Engineer: The target is a GTE12-like transcription factor from Vigna unguiculata, possibly just one domain of it: MSQKEWKKREKKRKVEDATRMDNCKRMQCWMMMKRLMVGRYAWVFKKNDLNKKIMSLRDIELKLKRLEYSKVDDFADDMRKVFSYPLGYPSKSEVHRIAREISQSFEFKWKTTKNKWILEKQNL

The starting design is a 68-residue minibinder: MLTKEEILKVLRENPESVKKIFGPDVDLEELAEFTVDEFKEFFKSIESIGGKAKEPAKELFEKLKKKQ

The predicted pose of the binder on its target:
């Protein structure tokens, strides 16, 4: 195994370790989700609750309580599923505009949060 | 009903509890956007999971209730 290949494998392992779900990370994920559930735009996501075929914020809350997320990105994927329903509204609709803003805000927060977790693991 | 500023004060006065529940780098301004009822539901979730955050969560919630 080359030194370059070894460095790539070690970096990947460190990222996987830093982004494995644990209780503190679960609480931060819960905060991100719950803020939408009880926030001023909660009404946008209530429509997801009416169709059991669509991922809802309540579904995510139950998975968090049941410890069903082993990797933090699995939580983010479910959040993206939640956003996909209101993003399917007409592009000029209020629902779509709010969903776009929330989705963009979530992705920024998610990137920032993951970077903090990775930096904490590197002890920098 | 507590204001954001009143909740923020409680969080700032209890940094060890906040750290144990939410980790060392949580944004207190963001955390203070939740109401006391939302904290109640959140801490109830922690109790059902258990672990090292259970006792700090109970202590923090009681301080929020007292100020309410």
């Amino acid at each position: 195994m080359s030194q370059k290949e070894w460095k790539k494998r070690e970096k990947k392992r460190k990222v996987e370790d830093a982004t494995r779900m644990d209780n503190c990370k679960r609480m931060q994920c819960w905060m991100m989700m719950k803020r939408l559930m009880v926030g001023r735009y909660a009404w946008v996501f209530k429509k997801n609750d009416l169709n059991k075929k669509i991922m809802s914020l309540r579904d995510i809350e139950l998975k968090l309580k049941r410890l069903e997320y082993s990797k933090v990105d699995d939580f983010a994927d479910d959040m993206r599923k939640v956003f996909s329903y209101p993003l399917g509204y007409p592009s000029k609709s209020e629902v779509h505009r709010i969903a776009r803003e929330i989705s963009q805000s979530f992705e920024f927060k998610w990137k920032t949060t993951k970077n903090k977790w990775i930096l904490e693991k590197q002890n920098l | 009903m507590l204001t954001k500023e009143e909740i923020l004060k409680v969080l700032r006065e209890n940094p060890e509890s906040v750290k144990k529940i939410f980790g060392p780098d949580v944004d207190l301004e963001e955390l203070a956007e939740f109401t006391v009822d939302e904290f109640k539901e959140f801490f109830k979730s922690i109790e059902s999971i258990g672990g090292k955050a259970k006792e700090p969560a109970k202590e923090l919630f009681e301080k929020l209730k007292k100020k309410q």

What does the site look like?

Analyst: It is mostly helical, with the target's Met27, Trp30, Met31 and Val38 forming a hydrophobic patch among charged residues. The binder covers it with Phe22 from helix 2, Leu31 from helix 3, Val26 and Phe34 from loops, and Glu38, Phe42 and Ile46 from helix 4. All structures and binding effects here come from computation, not measurement.

Engineer: The first round changes the binder's glutamate 38 to isoleucine and isoleucine 49 to tryptophan. What happens?

Analyst: Predicted binding is reduced. Glu38 originally rests on the target's Val38, while Ile49 grazes its Asn23, Arg26, Lys65 and Leu67. The variant has no reliable pose, so the cause is unclear.

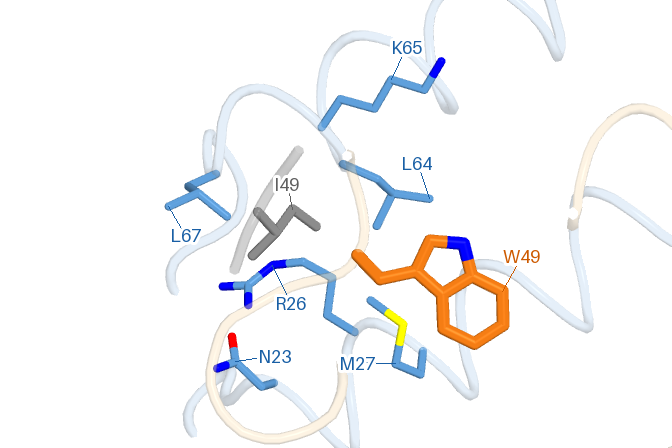
Isoleucine 49 to tryptophan, overlaid on the earlier pose near the target's Arg26, Lys65 and Leu67, with old side chains gray, new ones orange and target residues blue. The close-ups each come from a single predicted structure, whose polar contacts are dashed; the discussion ignores those that don't recur across predictions.

Engineer: What about glutamate 38 to aspartate with phenylalanine 42 to arginine?

Analyst: Predicted binding is essentially unchanged, so the starting design remains the current lead. Aspartate keeps the negative charge, and arginine's long stem might partly replace Phe42 against the target's Met27, Trp30 and Met31, but the placement is too uncertain to tell.

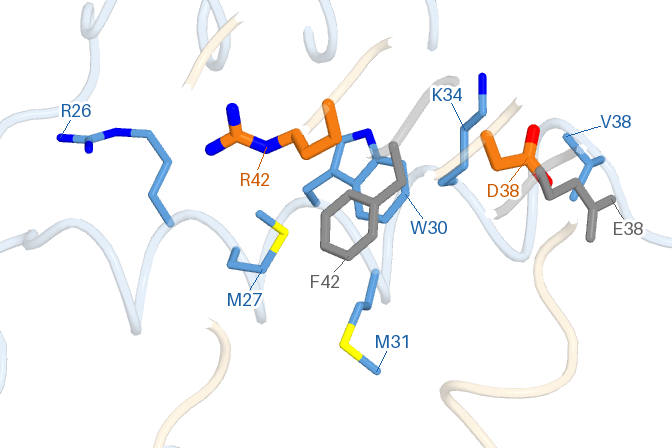
Phenylalanine 42 to arginine and glutamate 38 to aspartate, beside the target's Met27, Trp30, Met31 and Val38.

Engineer: And glutamate 33 to arginine with glutamate 38 to glycine?

Analyst: That is expected to reduce affinity. Glu33 lies just within reach of the target's Arg35, which could repel an arginine, and glycine leaves no side chain for its Val38. Without a dependable pose, both explanations are tentative.

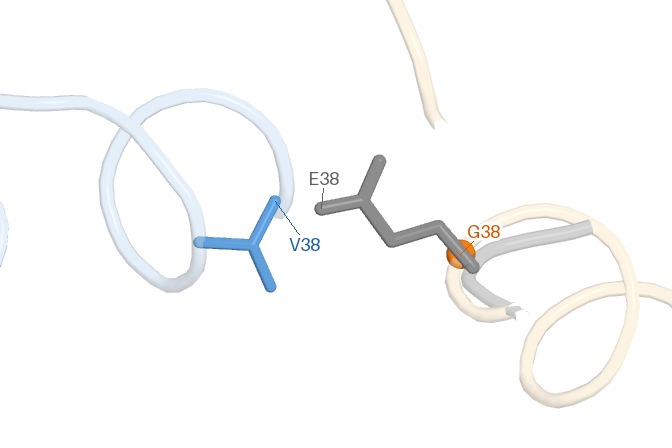
Glutamate 38 to glycine, overlaid on the earlier pose by the target's Val38.

Engineer: Phenylalanine 22 to leucine, together with phenylalanine 34 to isoleucine?

Analyst: The pair is predicted to diminish binding. Both rings lie against the target's Met31, and Phe34 also meets its Lys34 and Arg35. The replacements stay hydrophobic but may fit differently; their contacts are unresolved.

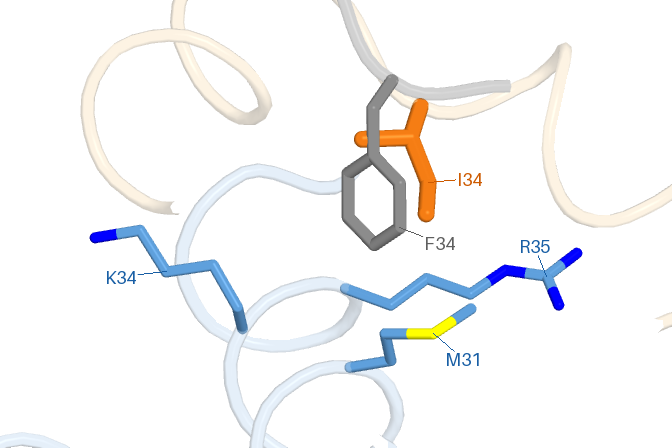
Phenylalanine 34 to isoleucine, overlaid on the earlier pose by the target's Met31, Lys34 and Arg35.

Engineer: How does phenylalanine 34 to aspartate fare with phenylalanine 42 to tyrosine?

Analyst: Predicted binding is reduced, with no trustworthy pose. Aspartate might seem suited to the target's Lys34 and Arg35, but it probably covers the neighbouring Met31 poorly. Tyrosine also brings a hydroxyl toward the hydrophobic patch.

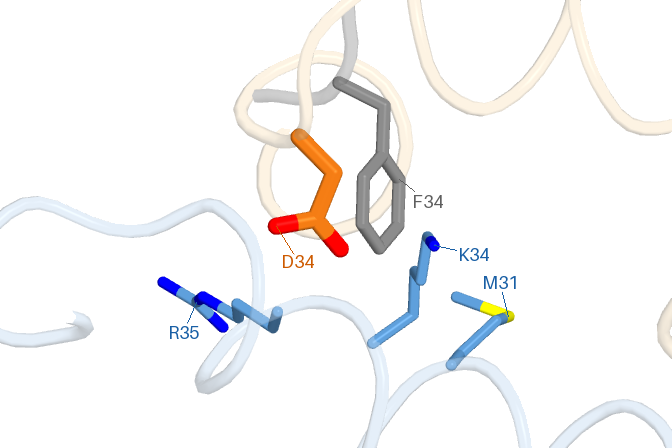
Phenylalanine 34 to aspartate, overlaid on the earlier pose by the target's Met31, Lys34 and Arg35.

Engineer: And phenylalanine 34 to tyrosine with phenylalanine 42 to lysine?

Analyst: Affinity is expected to fall. Both positions that flank the target's Met31 gain polar groups, which can be costly to bury. The binder cannot be placed with confidence, so neither substitution can be singled out.

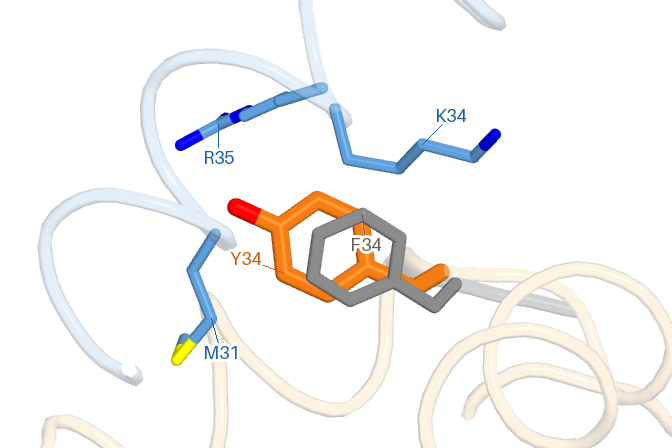
Phenylalanine 34 to tyrosine, overlaid on the earlier pose by the target's Met31, Lys34 and Arg35.

Engineer: What comes of lysine 20 to aspartate and glutamate 38 to lysine?

Analyst: These charge reversals are predicted to diminish binding. Lys20, in helix 2, only brushes the target's Cys24. A lysine at 38 could be repelled by the target's nearby Lys34, though no firm pose supports that.

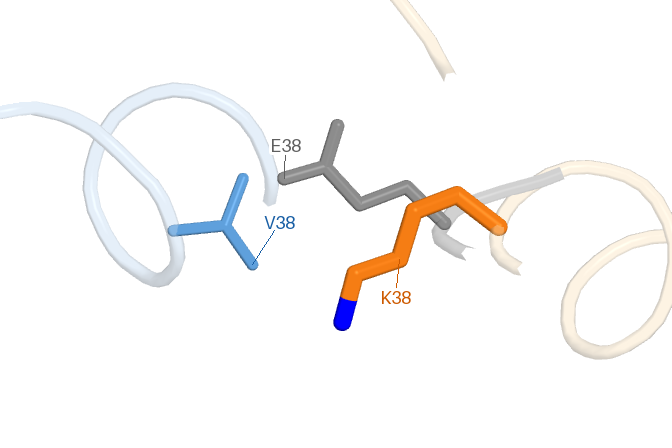
Glutamate 38 to lysine, beside the target's Val38.

Engineer: Now phenylalanine 42 to methionine and isoleucine 46 to valine?

Analyst: Predicted binding is greatly improved, and this becomes the current lead. Met42 keeps contact with the target's Met27 and Trp30 but not Met31, and Val46 still meets Met27. Elsewhere, the binder's Asp25 gains hydrogen bonds to the target's Gln28 and Trp117. A flexible methionine and a smaller valine may let helix 4 settle more comfortably, though their contributions cannot be separated.

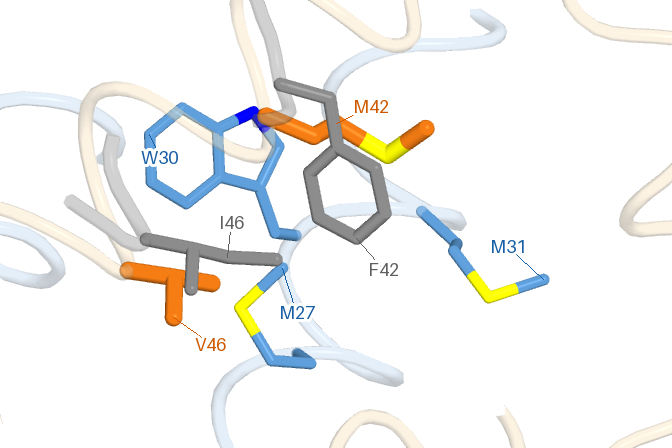
Phenylalanine 42 to methionine and isoleucine 46 to valine, against the target's Met27, Trp30 and Met31.

Engineer: On that background, glutamate 30 to serine and glutamate 38 to leucine?

Analyst: They are expected to reduce affinity sharply. Glu30, in helix 3, has a salt bridge to the target's Lys109 and a backbone hydrogen bond to its Arg35. Both vanish as the binder adopts a different pose, with Ser30 on the target's Trp30 and Leu38 on its Arg26, Met27 and Lys65. The glutamates may help fix the binder's orientation.

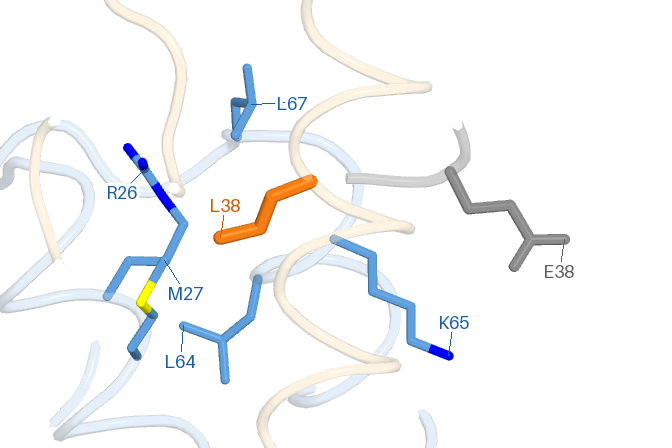
Glutamate 38 to leucine, with the old binder overlaid on the new pose near the target's Arg26, Met27 and Lys65.

Engineer: Phenylalanine 34 to serine, plus glutamate 41 to tyrosine?

Analyst: Predicted binding is greatly reduced. In another altered pose, Ser34 hydrogen-bonds to the target's Lys34 but leaves its Met31 and Arg35. Tyr41, in helix 4, lies against the target's Lys65, giving up the glutamate's salt bridge to Lys34. Removing a like charge near the target's Glu61 apparently does not compensate.

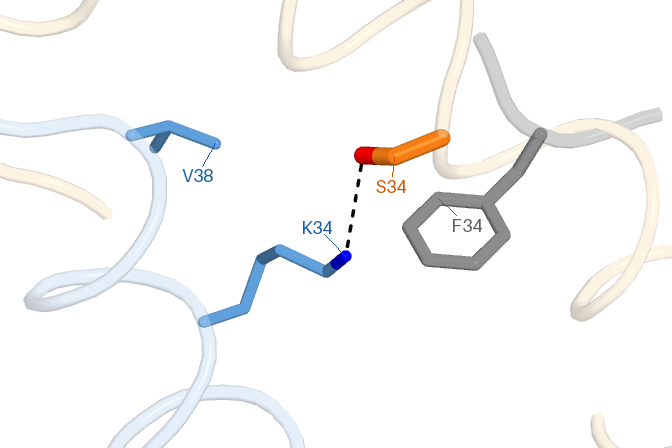
Phenylalanine 34 to serine, with the old binder overlaid on the new pose near the target's Lys34 and Val38.

Engineer: What about phenylalanine 34 to tryptophan and glutamate 38 to asparagine?

Analyst: A large loss of affinity is expected, and no convincing pose emerges. Tryptophan may be too bulky beside the target's Met31, Lys34 and Arg35, while asparagine removes the negative charge near its Val38.

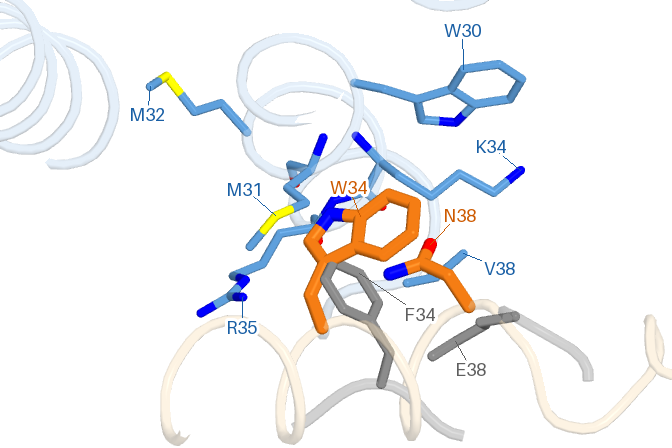
Phenylalanine 34 to tryptophan and glutamate 38 to asparagine, overlaid on the earlier pose by the target's Met31, Lys34, Arg35 and Val38.

Engineer: And aspartate 25 to glutamate with isoleucine 49 to arginine?

Analyst: Predicted binding is about the same, so the current lead stays. Glu25 loses the hydrogen bonds to the target's Gln28 and Trp117 and remains near its Glu120. Arg49 touches the target's Leu67, as isoleucine does. The binder's Ser45 gains a hydrogen bond to the target's Arg26, while Glu41 loses its salt bridge, so the effects may cancel.

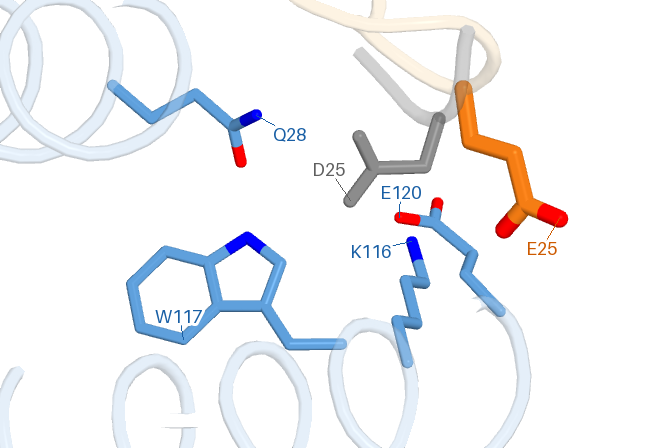
Aspartate 25 to glutamate, near the target's Gln28, Trp117 and Glu120.

Engineer: Lysine 20 to methionine, alongside glutamate 38 to lysine?

Analyst: This is predicted to diminish binding severely, and the pose is uncertain. Lys38 has now fared poorly with different partners at position 20, which hardly reaches the target's Cys24. That casts suspicion on the positive charge at 38.

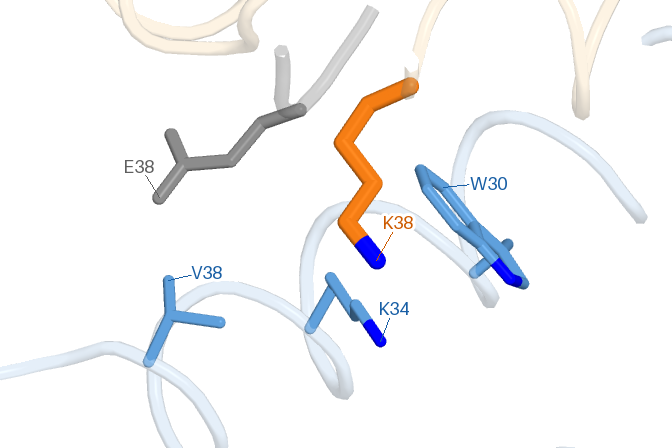
Glutamate 38 to lysine, near the target's Trp30, Lys34 and Val38.

Engineer: How about leucine 31 to methionine and glutamate 38 to arginine?

Analyst: Predicted binding is much reduced, again without a secure pose. Arginine also puts a positive charge near the target's Lys34 and Val38, but replacing the binder's Leu31 could separately disturb its fit on the target's Met31.

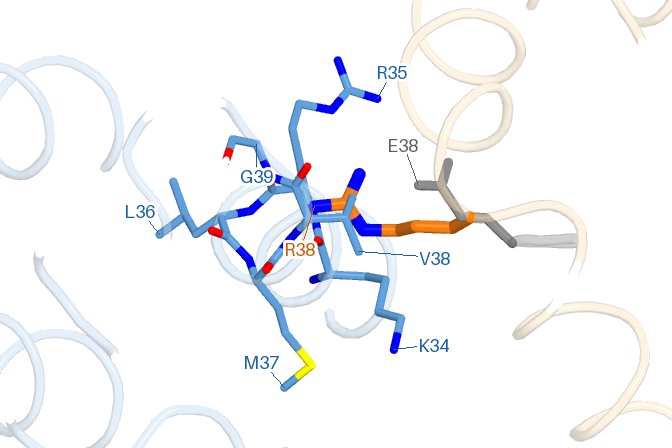
Glutamate 38 to arginine, overlaid on the earlier pose by the target's Lys34, Arg35 and Val38.

Engineer: Isoleucine 21 to leucine, with leucine 60 to tyrosine?

Analyst: Affinity is expected to drop steeply. Position 21, in helix 2, skims the target's Cys24 and Met27 either way, and position 60, in helix 5, makes no lasting contact. The effect may be indirect: the binder's Phe43 reaches the target's Met27, but Phe22 leaves its Met31 and Asp25 loses its hydrogen bonds.

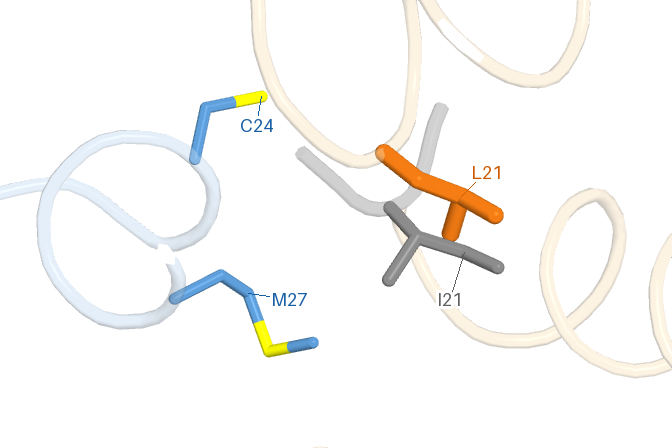
Isoleucine 21 to leucine, near the target's Cys24 and Met27.

Engineer: What follows from methionine 42 to tryptophan and isoleucine 49 to lysine?

Analyst: Predicted binding is strongly reduced. Trp42 still meets the target's Met27 and Trp30, and Lys49 its Leu67, but the binder shifts. Its Glu30 gains a salt bridge to the target's Arg35, while Phe22 loses Gln28 and Met31, and Asp25 loses Gln28. The large ring may be prying the binder out of position.

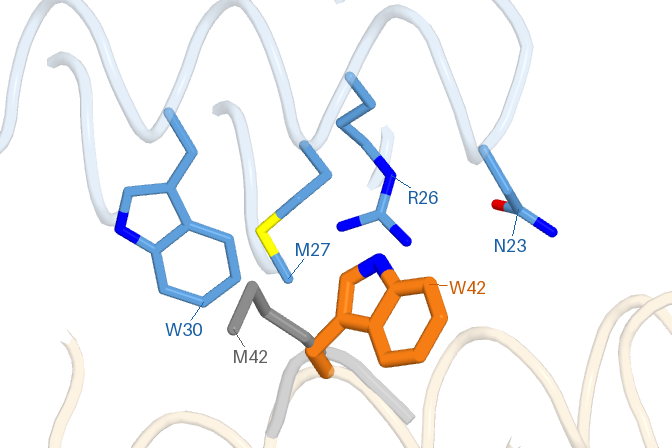
Methionine 42 to tryptophan, with the old binder overlaid on the new pose near the target's Met27 and Trp30.

Engineer: And phenylalanine 34 to tyrosine with serine 45 to asparagine?

Analyst: They are predicted to diminish binding greatly. Tyr34 keeps the target's Met31 and Arg35 but loses its Lys34. Asn45, in helix 4, leaves the target's Trp30 and hydrogen-bonds to its Lys65. New contacts, including a salt bridge from the binder's Asp27 to the target's Lys116, seemingly fail to offset Val26 leaving Met31 and Asp25 leaving Gln28.

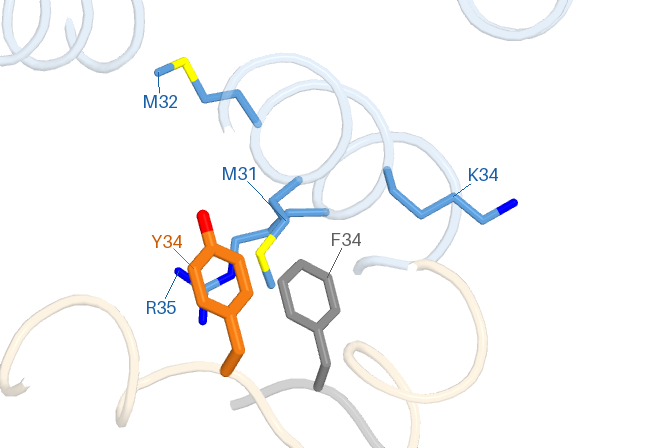
Phenylalanine 34 to tyrosine, beside the target's Met31, Lys34 and Arg35.

Engineer: Lysine 4 to arginine and phenylalanine 34 to leucine?

Analyst: These substitutions are expected to enhance affinity, and both pass into the current lead. Leu34 retains the target's Met31, Lys34 and Arg35. The binder's Glu30 gains a salt bridge to Arg35 and Ile21 settles on the target's Met27, although Phe22 loses Met31 and Asp25 loses Trp117. Position 4, in helix 1, has no stable target contact, so the compact leucine is the likelier cause, though it is not isolated.

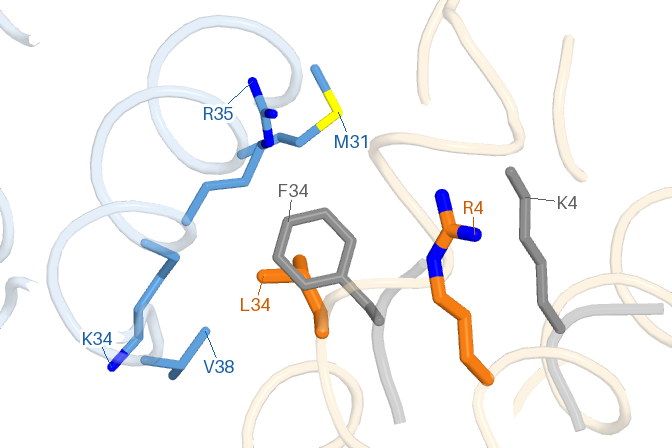
Phenylalanine 34 to leucine and lysine 4 to arginine, with the target's Met31, Lys34, Arg35 and Val38.

Engineer: Phenylalanine 22 to tyrosine, with methionine 42 to glutamine?

Analyst: Predicted binding is greatly reduced. Tyr22 stays on the target's Met27 but loses the backbone hydrogen bond to its Gln28. In the current lead, Met42 spans the target's Met27, Trp30 and Met31, whereas Gln42 touches only Trp30. Glutamine is similar in length, but its amide probably suits the methionines less well.

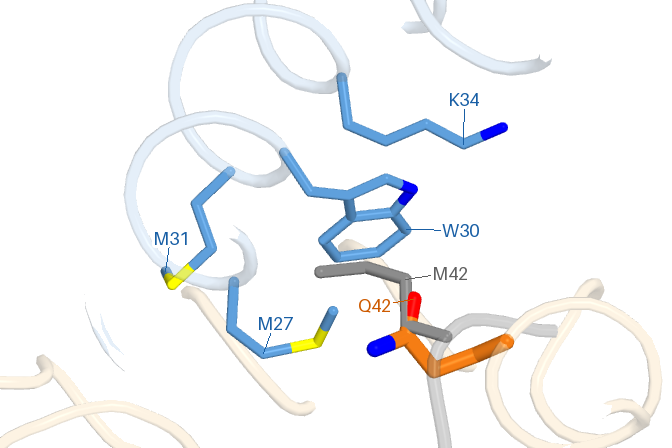
Methionine 42 to glutamine, near the target's Met27, Trp30 and Met31.

Engineer: Which design is best overall?

Analyst: The one carrying Arg4, Leu34, Met42 and Val46, with a confidently modelled interface and predicted binding far above the start: MLTREEILKVLRENPESVKKIFGPDVDLEELAELTVDEFKEMFKSVESIGGKAKEPAKELFEKLKKKQ

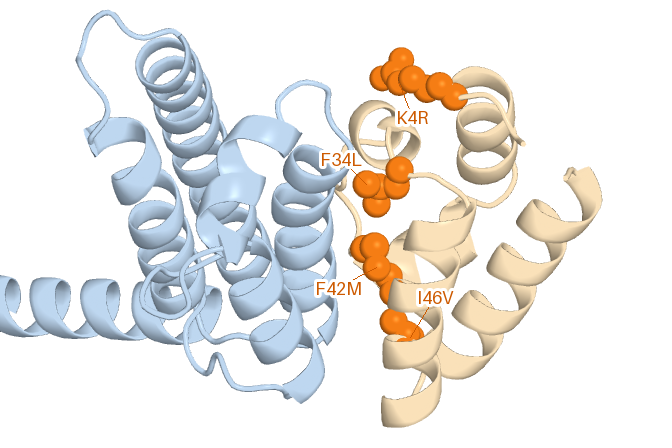
The whole final complex, with the target pale blue, the binder pale orange and side chains that differ from the start as orange spheres.

Engineer: What does this target want from a binder?

Analyst: The predictions favor moderately sized hydrophobic side chains over the target's Met27, Trp30 and Met31: methionine at binder position 42, valine at 46 and leucine at 34, supported by Ile21, Phe22, Val26 and Leu31. Phe22 also supplies a backbone hydrogen bond to the target's Gln28.

Around that patch, they favor acidic residues facing the target's basic ones: Glu30 with Arg35 and Lys109, Glu33 with Arg35, Glu38 against Lys34 and Val38, and Glu41 with Lys34 and Lys65. A small, polar Ser45 fits beside the target's Arg26 and Trp30.

Since substitutions come in pairs, single-position preferences remain inferences. The predictions argue against losing the negative charge at 38, against polar residues, isoleucine or tryptophan at 34, and against tryptophan, tyrosine, lysine or glutamine at 42.